Side-chain swaps in a minibinder against UPF0235 protein COU00_02505

The target is UPF0235 protein COU00_02505 from Candidatus Falkowbacteria, or possibly one domain of it: MLQKFKQQFRQKGEIYLRVKARPNAAATEIKDIMDDETVKIDVAAKPEKGKANAELIKFLAREFAVDKNNIRIIGGAGERVKLIKIKNSNYAKLFQTNVKCQITDVKSISNAKCLN

The starting design is a 63-residue minibinder: DDFENYPYLDFESAEEIKHYLEWLLVNFKIALKAKSGKARKRARRIRRAYLRVYRRYLRALSQ

The predicted pose of the binder on its target:
């Protein structure tokens, strides 16, 4: 169900999810993706503030294959509709390095002085 | 009150602020649909937070 979001995550090295969490579920699982792309997730934890959030972060870390430290609840930590940022700083660093190398190669071809 | 639900955040980029504003709008629409006194109070809090964060968004775009 998250294939579209995982593709965006692989391309950009980060993604933002709106998550509507339903606590007190028997199992933590994705139930639906709404028309506005809000993801409905059942959470196998009590609605008490830290417990449901921790279970949700654990689930998303597994789904996106990242460390829990790469997942941040930006908004709604105490609400059922949450804004979550998932980051893969390793891929972002590697991508930025590659872009710099490509730019350097273009500048090395800047024998454009000779071509003027 | 507003700080409990919509605290001052140290946003990392203009893109992050944009997504936060969109999220505030989702919650604002939910609050308006409920049409209760508590929901109206929450909608007003969200609007104040939106305006505060929107000014930060404009500053981030000018950098």
């Amino acid at each position: 169900m998250l294939q579209k979001f995982k593709q965006q995550f692989r391309q950009k090295g980060e993604i933002y999810l709106r998550v509507k969490a339903r606590p007190n579920a028997a199992a933590t699982e994705i139930k639906d993706i709404m028309d506005d792309e809000t993801v409905k997730i059942d959470v196998a934890a009590k609605p008490e503030k830290g417990k449901a959030n921790a279970e949700l972060i654990k689930f998303l870390a597994r789904e996106f294959a990242v460390d829990k430290n790469n997942i941040r609840i930006i908004g709604g930590a105490g609400e059922r509709v949450k804004l979550i940022k998932i980051k893969n700083s390793n891929y972002a660093k590697l991508f930025q390095t590659n872009v710099k190398c490509q730019i350097t190669d273009v500048k090395s071809i800047s024998n454009a002085k000779c071509l003027n | 009150d507003d700080f409990e639900n919509y605290p001052y955040l140290d946003f990392e980029s203009a893109e992050e602020i944009k997504h936060y504003l969109e999220w505030l709008l989702v919650n604002f629409k939910i609050a308006l649909k409920a049409k209760s006194g508590k929901a109206r109070k929450r909608a007003r809090r969200i609007r104040r937070a939106y305006l505060r964060v929107y000014r930060r968004y404009l500053r981030a775009l000018s950098q």

The site is mostly strand, including the target's Tyr16, Arg18, Arg72, Ile74, Val81, Leu83 and Lys85, together with a loop from Gly76 to Arg80. The binder meets it with its first helix and the loop before that helix. All structures and binding effects described here are computed predictions, not measurements. Each step modifies the best design so far, called the parent.

Step 1. W23F replaces the binder's Trp23, which lies against the target's Arg18, Gly75, Gly76 and Val81 to Leu83, and hydrogen-bonds to the Val81 backbone. The predicted effect on binding is neutral, so the parent stays. Phenylalanine loses Val81 but keeps the other packing, suggesting that an aromatic face matters more than the hydrogen bond.

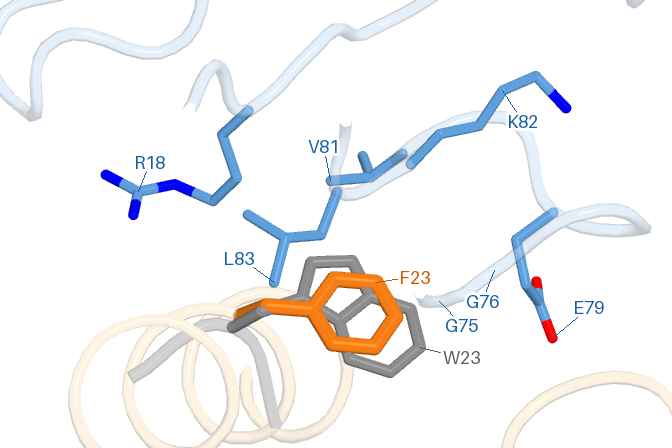
W23F beside the target's Arg18, Gly75, Gly76 and Val81 to Leu83, with the old side chain gray, the new one orange and target residues blue. Only one of the repeated predictions is pictured each time, with dashes for its possible hydrogen bonds; some don't hold up in repeat predictions, and the text doesn't count them.

Step 2. H19V changes the binder's His19, which rests on the target's Tyr16. Against the parent, predicted binding is a tie, and histidine stays. Valine touches both Tyr16 and Leu83, but the shifted binder loses its salt bridges to the target's Arg72, perhaps cancelling any gain.

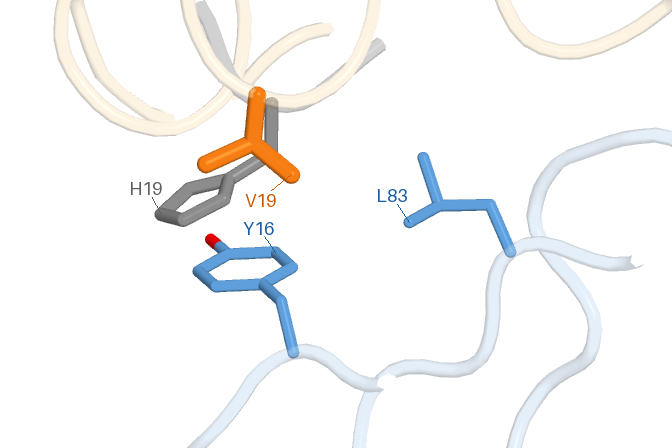
H19V with the target's Tyr16 and Leu83.

Step 3. E12W replaces the binder's loop residue Glu12, which forms salt bridges with the target's Arg72, Lys85 and Lys87. What this does to predicted binding is reduce it. Tryptophan reaches the target's Ile74, but nonpolar contact is probably a poor exchange for an acid facing a basic patch.

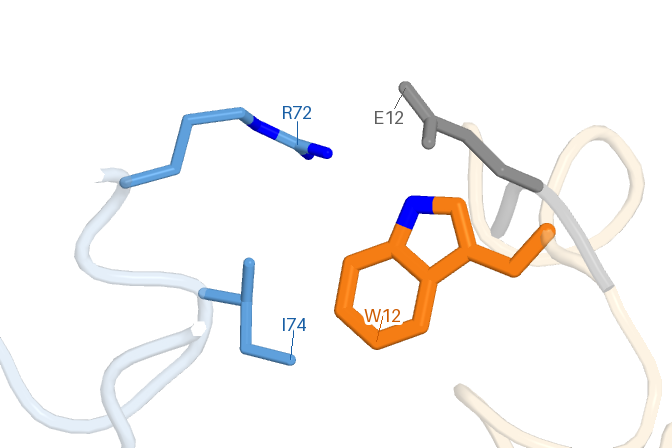
E12W with the target's Arg72 and Ile74, the old binder overlaid on the new pose.

Step 4. V26A shortens the binder's Val26, which sits against the target's Arg18 and Val81. The swap renders the binder less potent in the prediction. Alanine makes no lasting target contact and is probably too short to fill this space.

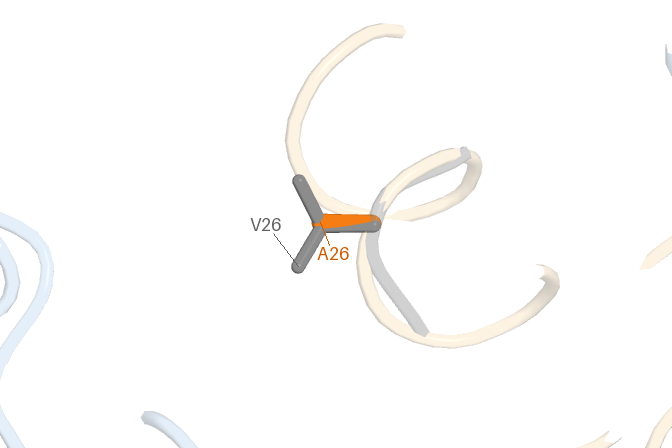
V26A, the old binder overlaid on the new pose, with no target residue near enough to draw.

Step 5. Y20F and V26Q together alter the binder's Tyr20, which touches the target's Leu83, and Val26 again. The predicted effect is unfavorable. Phe20 adds contact with the target's Ile74 and Gly75, while Gln26 trades packing for a hydrogen bond to Arg18. Lost packing at position 26 would fit step 4, but neither swap is isolated.

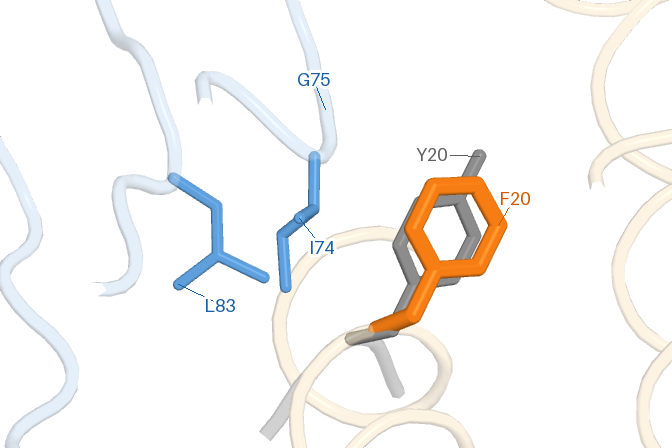
Y20F with the target's Ile74, Gly75 and Leu83.

Step 6. N27H replaces the binder's Asn27, which only grazes the target's Glu79 and Val81. In predicted binding the advantage goes to the variant, which becomes the parent. Histidine lies against both residues and hydrogen-bonds to the Val81 backbone. As the pose shifts, the binder's Tyr6 releases Glu79, and its Asp2 settles on the target's Gly76, hydrogen-bonding to the backbone of Ala77 and Gly78. A compact, polar ring seems to suit this strand edge.

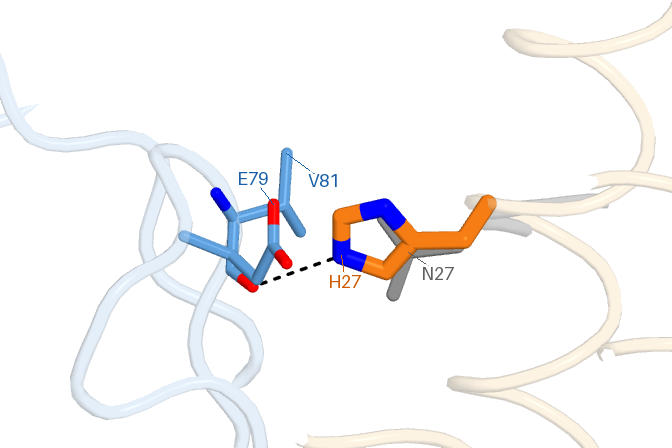
N27H with the target's Glu79 and Val81.

Step 7. D2N and E12Q turn two binder acids into amides: Asp2, on the target's Gly76 to Gly78, and Glu12, at the basic patch. What the pair does to predicted binding is reduce it sharply. Asn2 leaves those loop residues, and Gln12 has a hydrogen bond to the target's Arg72 in place of salt bridges. Either loss could contribute.

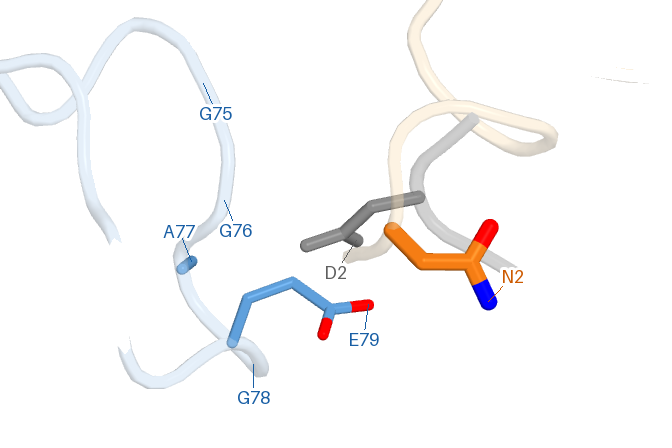
D2N with the target's Gly75 to Glu79.

Step 8. D2N alone changes the binder's Asp2, which holds the target's loop while lying near the like charge of Glu79. It renders the binder less potent in the model. Asn2 has no stable contact, so the carboxylate's backbone hydrogen bonds probably outweigh the repulsion. The drop is smaller than in step 7, implying that E12Q carries its own cost.

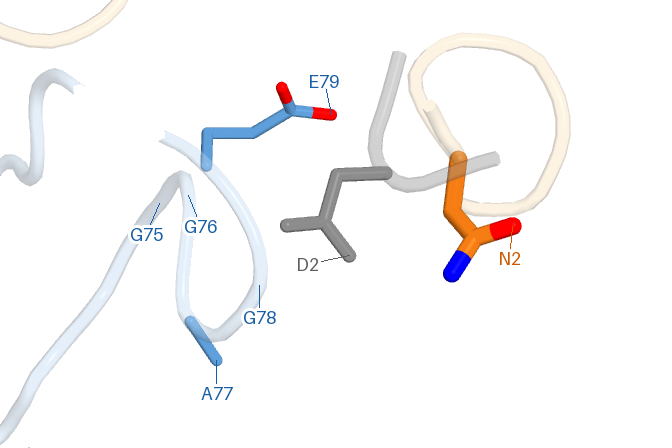
The single swap D2N with the target's Gly75 to Glu79.

Step 9. H27Y enlarges the binder's His27, which contacts the target's Glu79 and Val81. The predicted effect is strongly unfavorable. Tyrosine keeps the packing and backbone hydrogen bond, so its own contacts do not explain the loss. The binder's Phe3 comes off Glu79, hinting that the larger ring disturbs its neighbors.

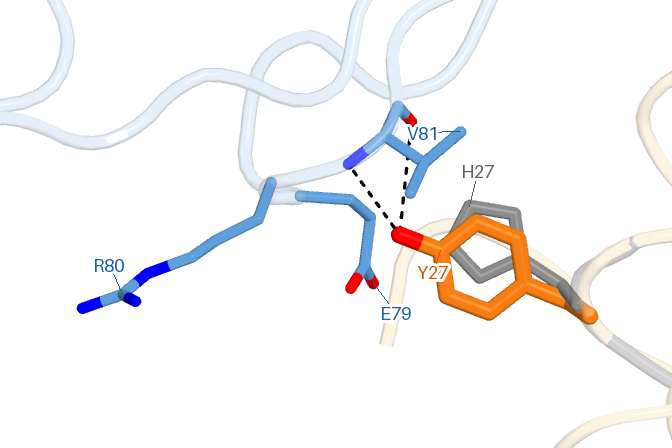
H27Y with the target's Glu79, Arg80 and Val81.

Step 10. F3N replaces the binder's Phe3, which leans on the target's Glu79. The comparison of predicted binding gives the parent a large advantage. Asn3 has no persistent contact, and the binder's Asp2 also loses the target's loop. The phenyl ring may hold the binder's N-terminus in position.

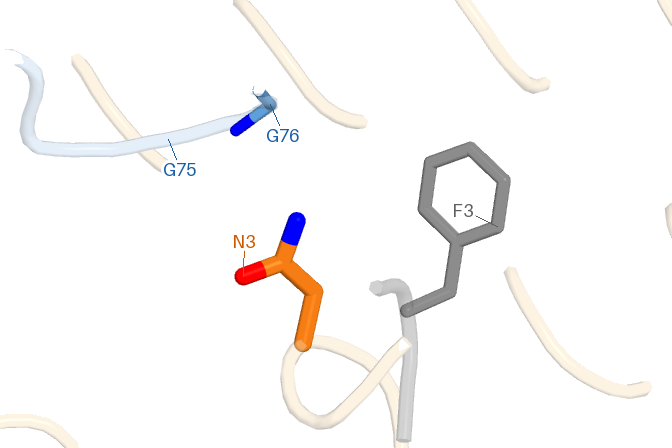
F3N with the target's Gly75 and Gly76, the old binder overlaid on the new pose.

Step 11. E15K reverses the charge of the binder's Glu15, which touches the target's Tyr16 and lies near its Glu14. What this does to predicted binding is reduce it. Lysine keeps Tyr16 and forms a salt bridge with Glu14, so the contacts leave the result unexplained.

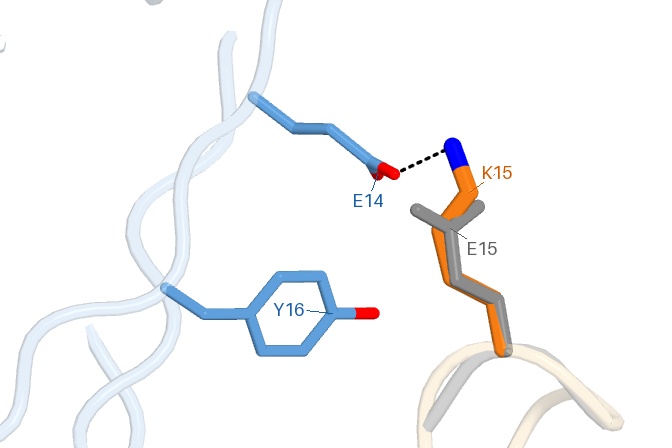
E15K with the target's Glu14 and Tyr16, the old binder overlaid on the new pose.

Step 12. F3G and Y20H change the binder's Phe3, on the target's Glu79, and Tyr20, on Ile74 and Leu83 in this parent. They render the binder far less potent in the prediction. His20 keeps its packing and adds a hydrogen bond to the Ile74 backbone, but Gly3 touches nothing consistently and the binder's Asp2 lets go. This resembles step 10, although the two swaps cannot be separated.

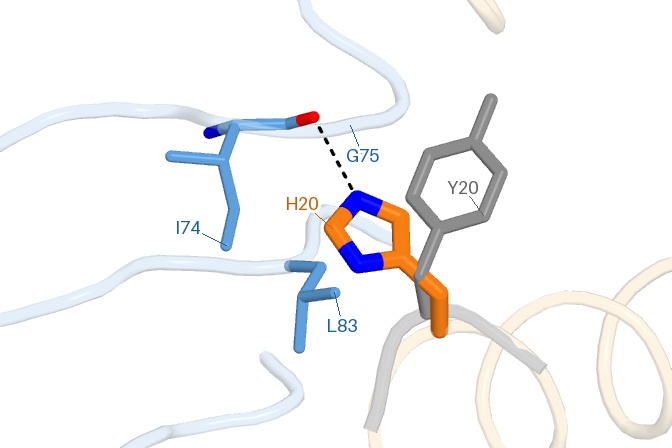
Y20H with the target's Ile74, Gly75 and Leu83.

Step 13. W23F is made again, now in the His27 parent, where the binder's Trp23 has the same contacts as in step 1. The predicted effect is neutral, and tryptophan stays. Phenylalanine gives up the target's Arg18 and Val81 but still covers Gly75, Gly76, Lys82 and Leu83. Glycines leave backbone exposed, which may suit either flat ring.

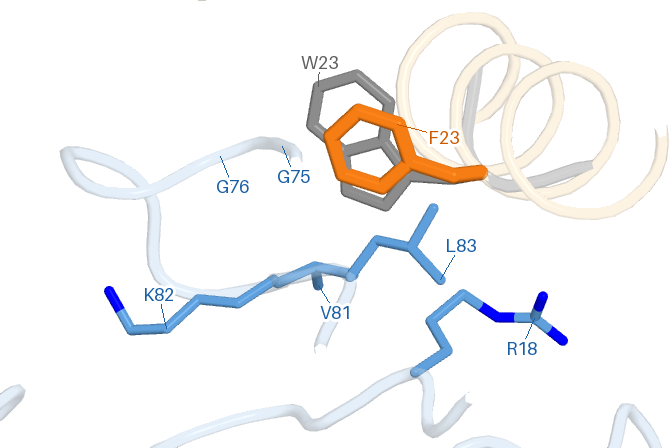
W23F with the target's Arg18, Gly75, Gly76 and Val81 to Leu83, the old binder overlaid on the new pose.

Step 14. R42H replaces Arg42, in the binder's second helix, which forms a salt bridge with the target's Glu79. The parent has a wide advantage in predicted binding. Histidine, shorter and mostly uncharged, makes no lasting contact, and the binder's Asp2 loses the loop. Arginine may help Asp2 sit near Glu79 by offsetting their negative charges.

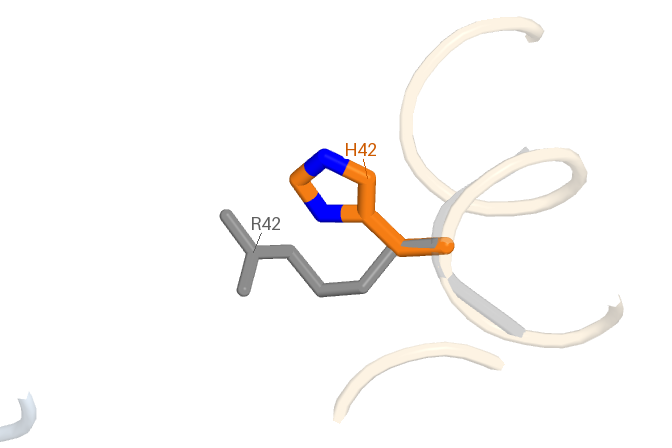
R42H, the old binder overlaid on the new pose, with no target residue near enough to draw.

Step 15. L9I and E16M change the binder's Leu9, which brushes the target's Ile74, and Glu16, which touches Tyr16 and Ile74 and pairs with Arg72 and Lys85. What they do to predicted binding is improve it, and both are carried forward. Ile9 now rests on Ile74, while Met16 keeps the packing without the salt bridges. Nonpolar cover around Ile74 may be the benefit, but neither swap can be credited alone.

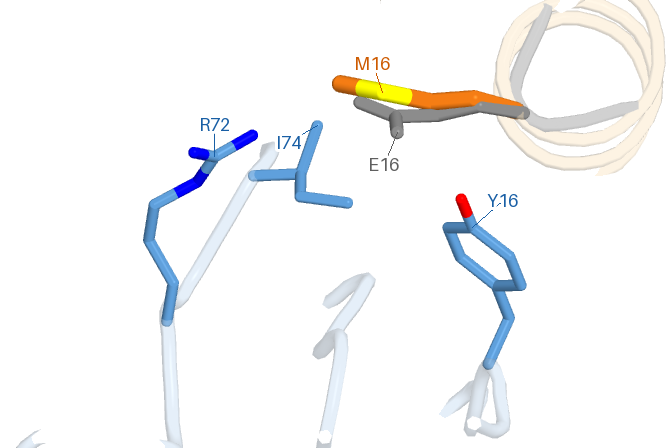
E16M with the target's Tyr16, Arg72 and Ile74, the old binder overlaid on the new pose.

Step 16. F28L replaces the binder's Phe28, a first-helix residue with no regular target contact. It renders the binder more potent in the prediction and joins the parent. Leucine makes no such contact either, so the interface offers no direct explanation. The pose shifts, possibly through altered packing within the binder.

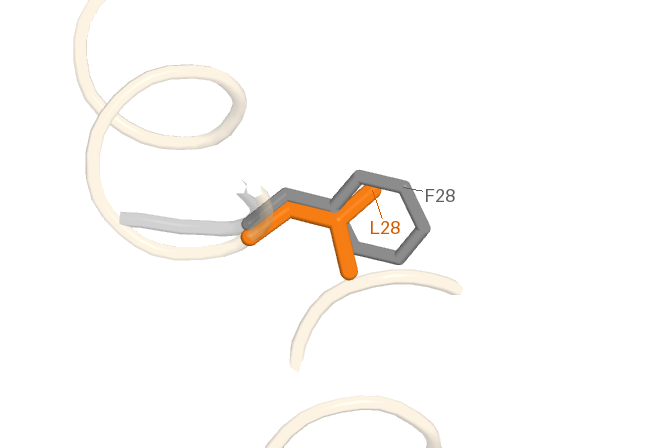
F28L, with no target residue near enough to draw.

Step 17. E15D and R42K preserve charge at the binder's Glu15, on the target's Tyr16, and Arg42, paired with the target's Glu79. The predicted effect is strongly unfavorable. Asp15 loses Tyr16 and remains near Glu14. Lys42 keeps the salt bridge, yet the binder's Asp2 leaves the loop. Side-chain reach and shape probably matter as well as charge, though either swap could be responsible.

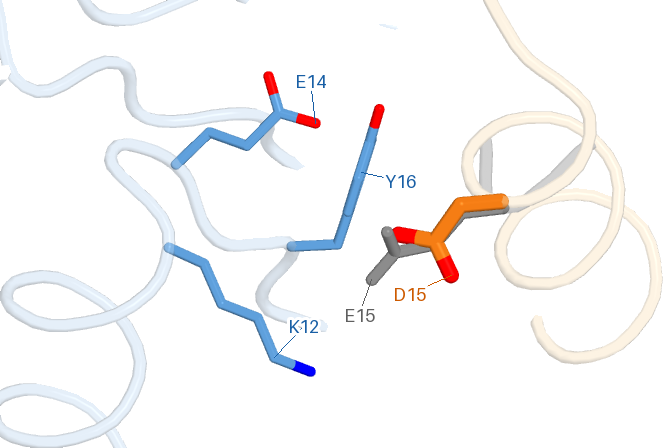
E15D with the target's Lys12, Glu14 and Tyr16.

Step 18. K29R and Y54R alter the binder's Lys29 and Tyr54, neither in steady contact with the target. Predicted binding favors the parent. Neither arginine engages the target, and although the pose shifts, the contacts do not account for the loss.

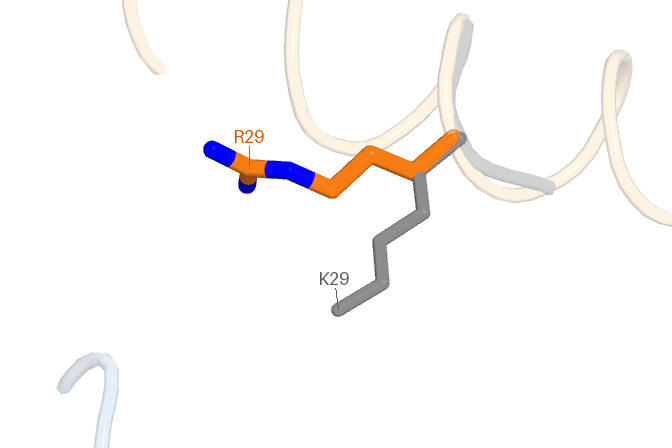
K29R, with no target residue near enough to draw.

The best design comes from step 16 and carries L9I, E16M, N27H and F28L: DDFENYPYIDFESAEMIKHYLEWLLVHLKIALKAKSGKARKRARRIRRAYLRVYRRYLRALSQ

It is predicted to bind far better than the starting design, and its modelled interface is confident, although the binder's Ile9 is no longer among the steady contacts.

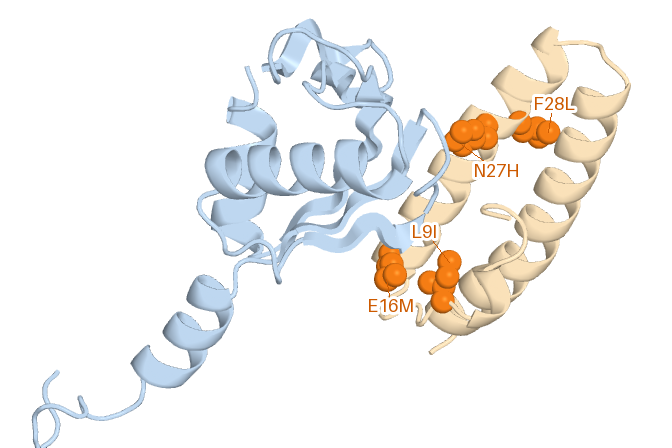
The final complex, with the target pale blue, the binder pale orange and side chains that differ from the start as orange spheres.

For this target, the predictions favor a helix that covers the strands with an aromatic ring at binder position 23, valine at 26 and histidine at 27, the last bonded to the target's Val81 backbone. Position 19 accepts histidine or valine, and Tyr20 remains over the target's Leu83. Near the target's Ile74, they favor the binder's Ile9 and Met16 as a pair, and away from the interface, Leu28.

At the edges, the predictions favor the binder's Glu12 facing the target's Arg72 and Lys85, and Glu15 on the target's Tyr16. The target's Gly76 to Glu79 loop is best met by the binder's Asp2, apparently supported by Phe3 and Arg42. They disfavor removing the charge at 2 or 12, losing the ring at 3, shrinking 26, enlarging 27 to tyrosine, and assuming that a new salt bridge or a same-charge swap is safe.